Engineer: The target is a DUF2513 domain-containing protein from Pseudomonadota: MKRNWDTIREILLKVEECTLPAEVVRLSQFPKERAAEISYHAALLIEAGLVKGQVSQTIGPEVKDFFAQRLTWEGHEFLDSIRSNVVWEKTKSTFLEKGIEMTFDLVQSGASQVAGAMLRGAFGG

The starting design is a 77-residue minibinder: SKKLKEKKIKALEKAHNKVMAKAEKKFKKEYARIEKAGGPDVYDRMENLSVVYHMFAMKEEGNLNQKIYAVLEEEDQ

A model of the two together, with the target as the first chain:
Amino acid sequence: MKRNWDTIREILLKVEECTLPAEVVRLSQFPKERAAEISYHAALLIEAGLVKGQVSQTIGPEVKDFFAQRLTWEGHEFLDSIRSNVVWEKTKSTFLEKGIEMTFDLVQSGASQVAGAMLRGAFGG
Amino acid sequence: SKKLKEKKIKALEKAHNKVMAKAEKKFKKEYARIEKAGGPDVYDRMENLSVVYHMFAMKEEGNLNQKIYAVLEEEDQ
């Protein structure tokens, strides 16, 4: 399954909403038709160290359950770079236009440059 | 038969729900006790309890799925 960066951003935002230690994001909180997509991306985020959580036994042939507790420091930094809808959409369109594959590092640096350009334009320079 | 398998699966789900209901009640009670006691590490203790509970929940769901698959693989009688 190819990485879907909108799905990555969605999961990060949902995990950020956890404010109490008992609050976790579980696979069952997503529509059943998205279970394979969500499971795949949640597992990647935990593996990459952006989300603190656990991946467990498969619910079906290729779907793994998980619980996500909170964002790591790195997860917060990444999400902050793409939090703005305007910045995020411009970042995605730039990668598409240039034909450059997204990575966590390139998205974070690219989104920071987009935000910087918008701020310079807002101040006339 | 198909109806016999459905009856076995419903019994497995009912047993699982009873185990999970008991585990959730115990979790909520202990979580409230830790929260009331307070202290400098209260959030760490509550987080650790939450990890233990959710790991148990995922394991029990996996156990249920294994039992259901075994029933579905039985020869019809």

How does it sit on the target?

Analyst: Nothing here is measured in a lab; every structure and effect is a computed prediction. The binder's second helix makes most of the contacts. Its V51, H54, M55 and M58 gather around F67 on a target strand. Binder Y43, M46 and S50 meet the target loop carrying P21 and A22, as do F27 and Y31 from the first helix. Salt bridges join binder E47 to target R70 and binder E61 to target R26.

Engineer: That is our working design, and each mutant is compared with the working design of the moment. What does V51I do?

Analyst: Computed binding stays about level. Valine rests against target F67, and isoleucine keeps that contact while reaching target Q69. The extra carbon brings no clear benefit, so valine stays.

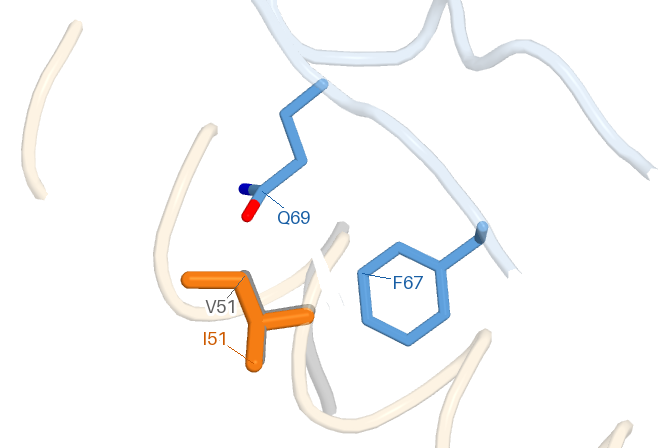
V51I beside target F67 and Q69, with the old side chain gray, the new one orange and target residues blue. The close-ups each come from a single predicted structure, whose polar contacts are dashed; the discussion ignores those that don't recur across predictions.

Engineer: And Y43W+M58H?

Analyst: The modelled interaction gets much weaker. Binder Y43 lies against target P21, and M58 against target S56, D65, F66 and F67, but the mutant cannot be placed reliably. A polar ring may be a poor substitute for flexible methionine, though either mutation could be responsible.

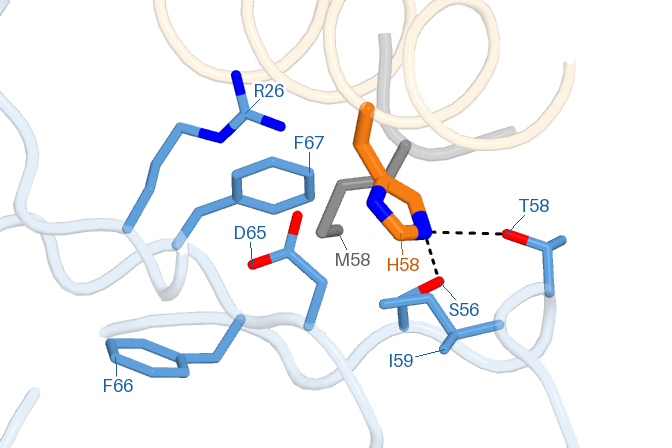
M58H among target residues including S56, D65, F66 and F67.

Engineer: What about S50L?

Analyst: It is predicted to bind worse. Serine hydrogen-bonds to the backbone of target P21, which leucine's side chain cannot do. The mutant's placement is uncertain, so a lost bond or crowding at the loop is only an inference.

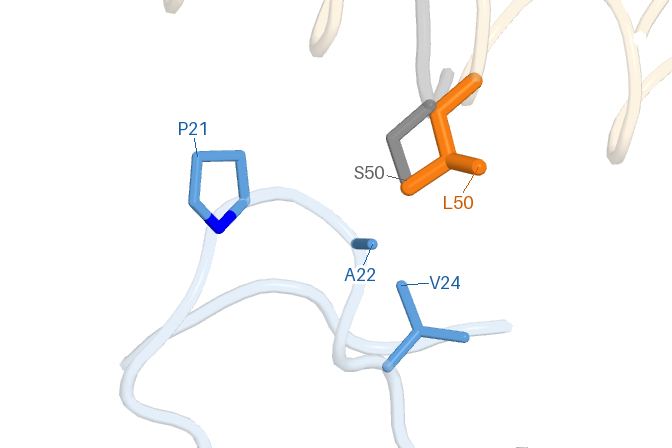
S50L near target P21, A22 and V24.

Engineer: How does F27I+V51I fare?

Analyst: The predicted effect is roughly neutral. On the first helix, I27 loses the phenylalanine's contact with target A22. Meanwhile I51 again reaches target Q69, and binder M55 picks up target Q54. These changes may offset each other or simply matter little, and neither mutation is kept.

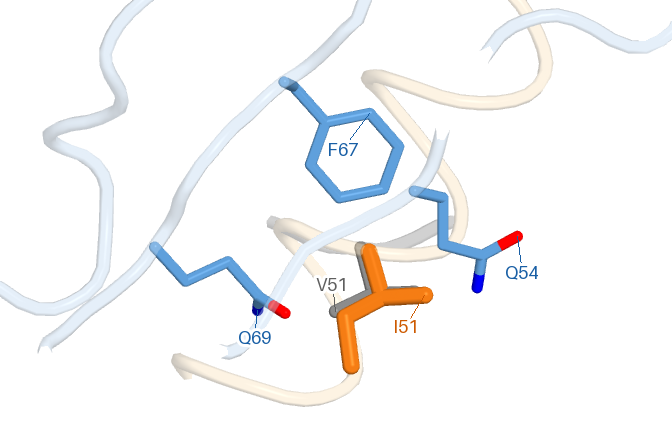
V51I with target Q54, F67 and Q69.

Engineer: What happens with M55H?

Analyst: Computed binding hardly moves. Methionine's packing against target F67 gives way to a hydrogen bond from histidine to target Q54. The position seems to accept either kind of contact, and methionine remains.

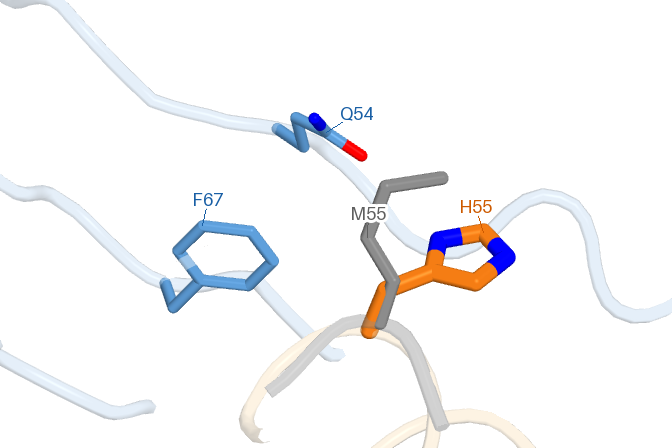
M55H alongside target Q54 and F67.

Engineer: And its neighbour, with H54F?

Analyst: That is predicted to diminish binding. Histidine sits against target V24 and F67, whereas the mutant has no dependable binding arrangement. Phenylalanine is also a flat ring, but it is larger and cannot hydrogen-bond, suggesting that aromatic character alone is insufficient.

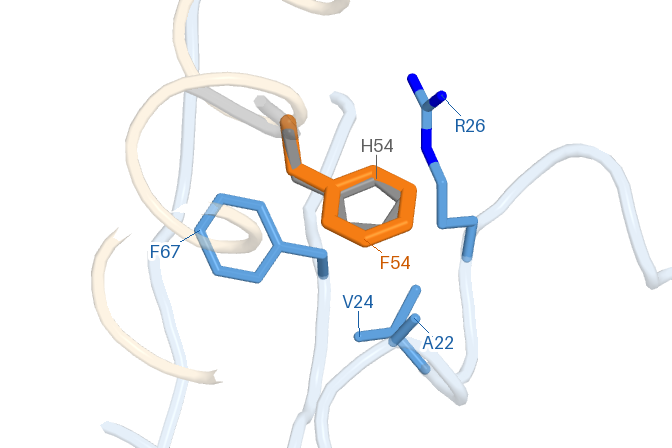
H54F with target A22, V24, R26 and F67.

Engineer: What does S50D give?

Analyst: Computed binding goes down sharply, and the binder's position becomes uncertain. Serine's hydroxyl can donate a hydrogen bond to the backbone of target P21. Charged aspartate cannot, and it would probably be costly to bury beside a carbonyl oxygen.

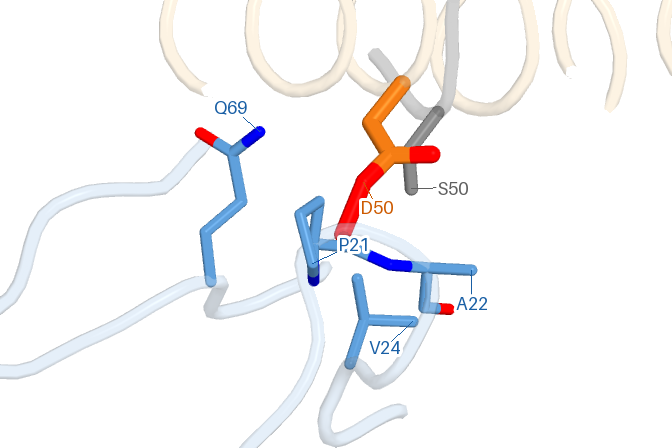
S50D near target P21, A22, V24 and Q69.

Engineer: How about E61D?

Analyst: The predicted effect is positive, and D61 enters the working design. Both acids form a salt bridge with target R26 while lying near the like charge of target D65. Elsewhere, binder Y43 eases away from target P21. The shorter side chain may hold its charge more favorably, but the contacts do not explain the gain.

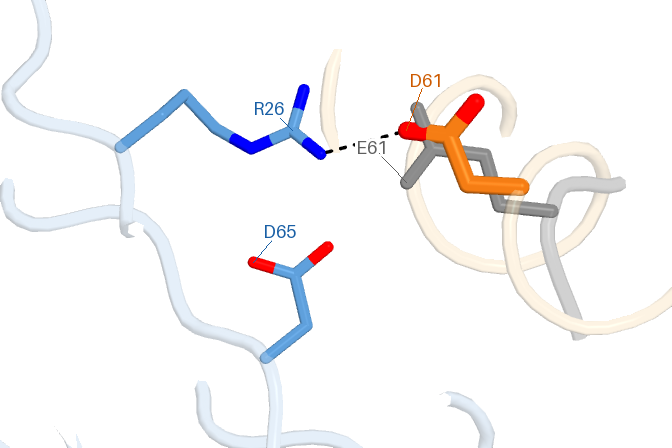
E61D beside target R26 and D65.

Engineer: On that background, what does H54L+G62Y do?

Analyst: It is predicted to bind far worse, with no trustworthy placement. It replaces the histidine lying against target V24 and F67, and adds a large ring where binder G62 has no stable contact. H54F makes the histidine's loss a plausible cause, but this pair does not isolate it.

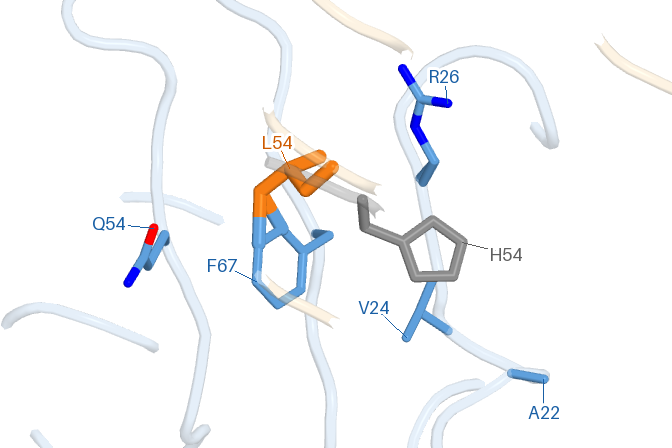
H54L among target A22, V24, R26, Q54 and F67.

Engineer: And M58F?

Analyst: The predicted effect is strongly negative. Methionine fits among target S56, D65, F66 and F67, while the mutant finds no convincing fit. Both side chains are hydrophobic, so shape probably matters: a flexible chain can bend into a space that excludes a rigid ring.

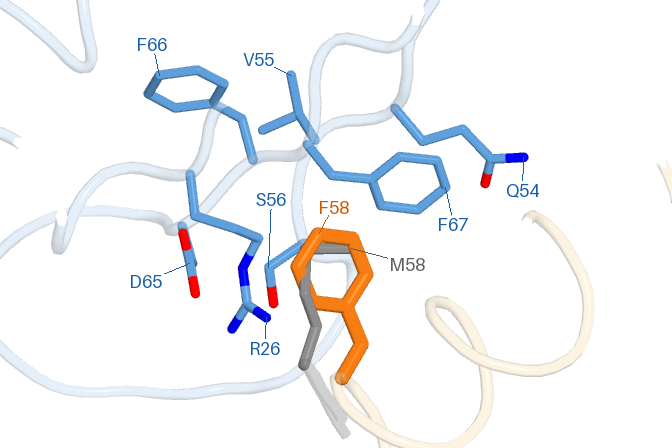
M58F with target residues including S56, D65, F66 and F67.

Engineer: What comes of V51P?

Analyst: The modelled interaction gets weaker. Proline keeps valine's contact with target F67 and adds target Q69, which also gains a backbone hydrogen bond with binder E47. Those contacts do not account for the decline; proline's tendency to distort a helix may.

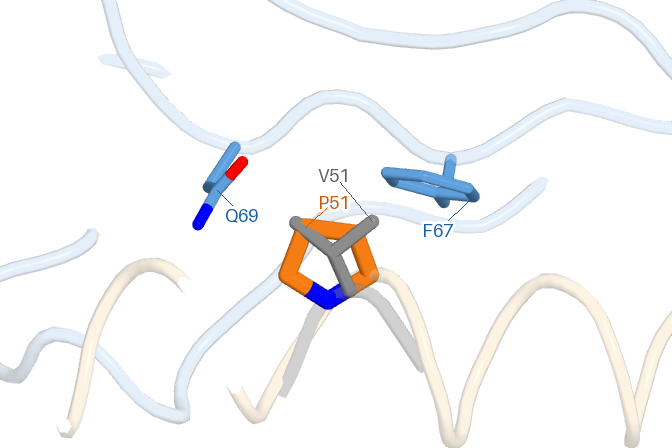
V51P next to target F67 and Q69.

Engineer: Further along the second helix, what about G62N+N65D?

Analyst: Predicted binding is essentially unchanged. Unlike glycine, binder N62 grazes target T58 and I59, while the new aspartate loses binder N65's faint contact with target I59. Such glancing contacts appear to count for little, and the pair is left out.

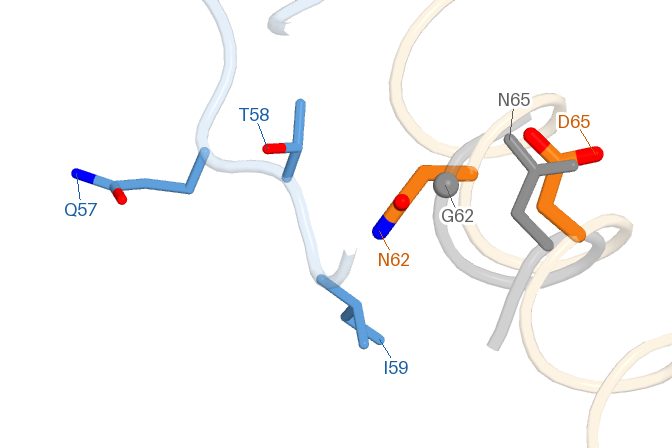
G62N+N65D near target Q57, T58 and I59.

Engineer: How does H54R compare?

Analyst: Computed binding goes down steeply. Histidine's fit against target V24 and F67 gives way to an unresolved arrangement. Arginine is long and charged, which likely suits those nonpolar neighbours poorly.

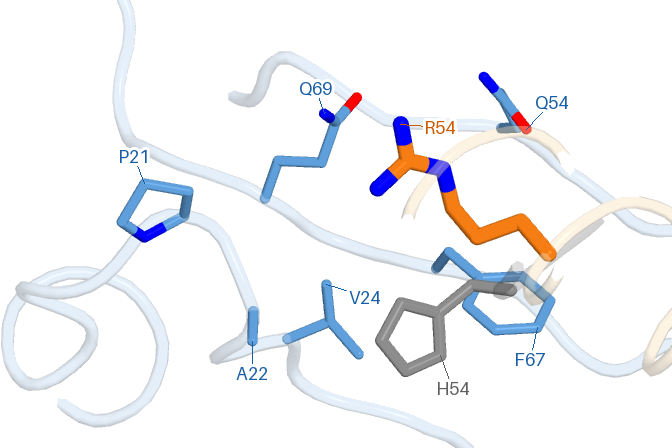
H54R with target residues including A22, V24 and F67.

Engineer: And Y43W+V51F?

Analyst: The modelled interaction gets stronger, so both mutations join the working design. W43 settles against target P21, which tyrosine only brushes. Where valine meets just target F67, F51 spreads across target K52, G53, F67 and Q69. Binder E47 gains packing and a backbone hydrogen bond with target Q69, and binder Q66 reaches target T58. The larger rings plausibly cover more surface, though their contributions cannot be separated here.

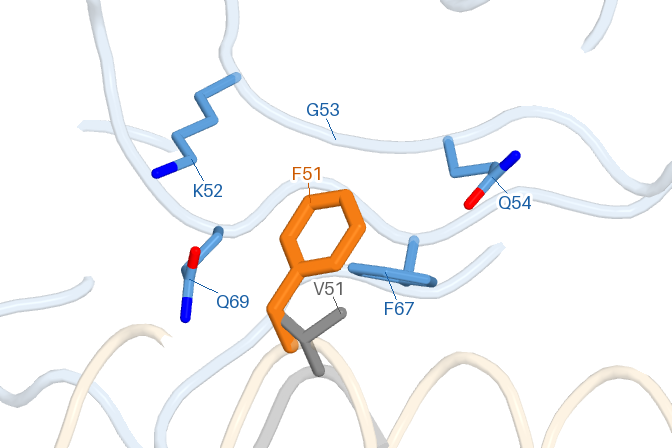
V51F beside target K52, G53, Q54, F67 and Q69.

Engineer: With those in place, what does H54I do?

Analyst: It is predicted to diminish binding greatly. In the working design, H54 hydrogen-bonds to the backbone of target A22 as well as touching target V24 and F67. The mutant has no reliable placement, perhaps because branched isoleucine supplies neither the flat shape nor the polar nitrogen.

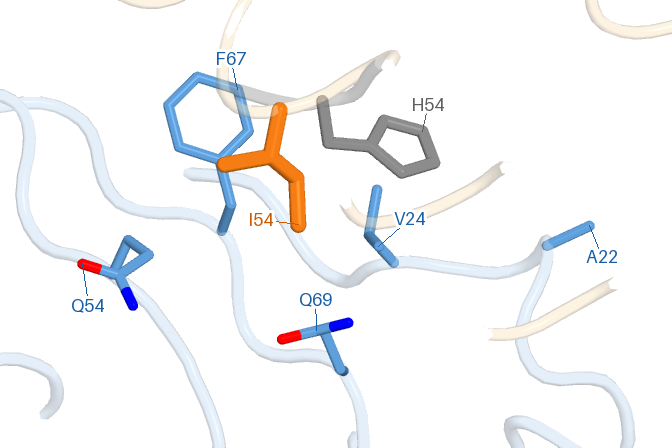
H54I among target A22, V24, Q54, F67 and Q69.

Engineer: What about H54G?

Analyst: The modelled interaction gets far weaker. Glycine loses the bond to target A22 and scarcely reaches target V24 and F67. The binder shifts: its E47 packing moves from target Q69 to K52, its F51 trades target K52 for Q54, its Y53 meets target V24, and its F27 leaves target A22. Histidine therefore seems to help set how the helix sits.

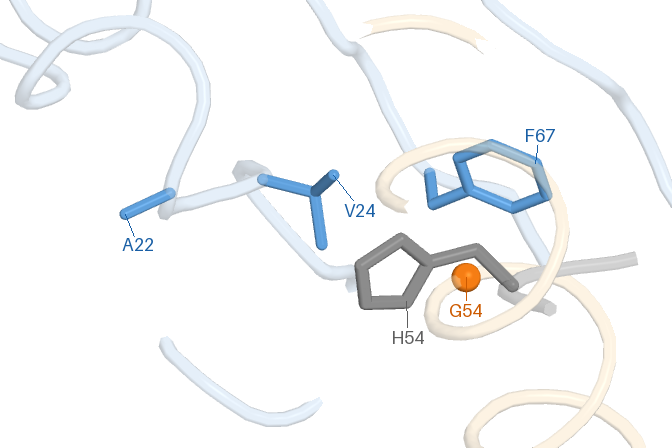
H54G with target A22, V24 and F67.

Engineer: How does F51L fare?

Analyst: Computed binding goes down. Leucine retains target F67 but gives up K52, G53 and Q69. Binder E47 also stops packing against target Q69, although binder W43 adds target L20. Since tryptophan is present in both designs, this supports a contribution from the F51 ring itself, probably through its reach across the strands.

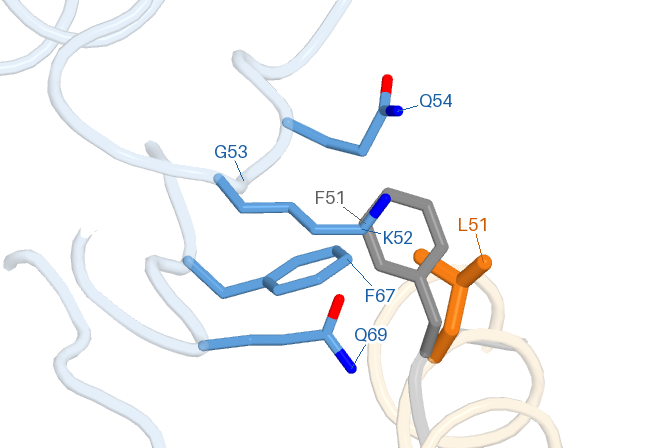
F51L beside target K52, G53, Q54, F67 and Q69.

Engineer: And S50T+F51T?

Analyst: The predicted effect is negative. T50 preserves the backbone bond to target P21 and adds packing against target P21 and A22. T51 touches target F67 and hydrogen-bonds to Q69, but misses K52 and G53. Target A22 gains a backbone bond from binder Y31 while losing its bond to binder H54 and its contact with binder F27. Binder W43 and E47 change as in F51L. Losing the ring could explain the decline, so T50's own effect is unknown.

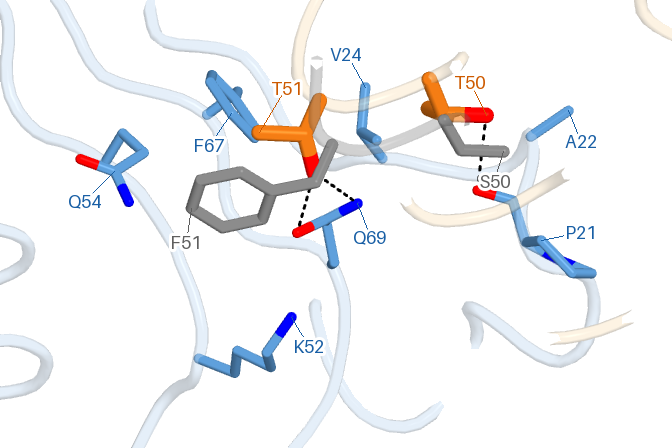
S50T+F51T with target residues including P21, A22, F67 and Q69.

Engineer: What does A57K do?

Analyst: It is predicted to boost binding, and K57 is kept. Alanine has no lasting target contact, whereas lysine lies near target R26, a like charge that would ordinarily repel it. Binder M58 gains packing against that arginine, which may help, but the contacts leave the improvement largely unexplained.

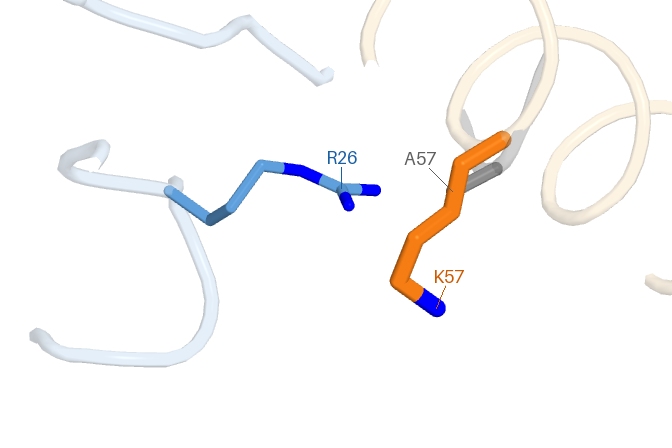
A57K near target R26.

Engineer: Which design ranks highest overall?

Analyst: The one carrying Y43W+F51 in place of V51, together with A57K+E61D: SKKLKEKKIKALEKAHNKVMAKAEKKFKKEYARIEKAGGPDVWDRMENLSFVYHMFKMKEDGNLNQKIYAVLEEEDQ

It is predicted to bind far better than the start, and its interface is modelled with confidence.

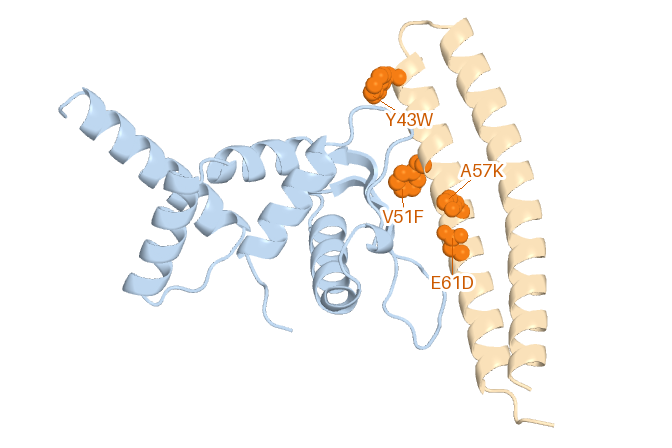
The final complex, with the target pale blue, the binder pale orange and the Y43W+V51F+A57K+E61D side chains as orange spheres.

Engineer: So what does this target want from a binder?

Analyst: The predictions favor a helix that surrounds target F67 while holding the target's P21 and A22 loop. At binder position 54 they favor histidine, which combines packing with a backbone hydrogen bond; every mutant replacing it ranks lower. They also favor a small hydrogen-bond donor, serine, at 50, a broad aromatic ring at 51 and flexible methionine at 58.

Around that core, the favored design pairs binder E47 with target R70 and the short acid D61 with target R26, with lysine at binder position 57. Binder W43 covers target P21, though its separate value is unresolved. Binder Q66 and Y69 extend the interface along the target loop from T58 to E62, and binder position 55 accepts methionine or histidine.

The predictions argue against leucine or aspartate at binder position 50, proline or a smaller substitute for phenylalanine at 51, and a rigid ring at 58. Added bulk seems useful where it can lie across the target's strands, and costly where a compact polar group or a flexible chain already fits.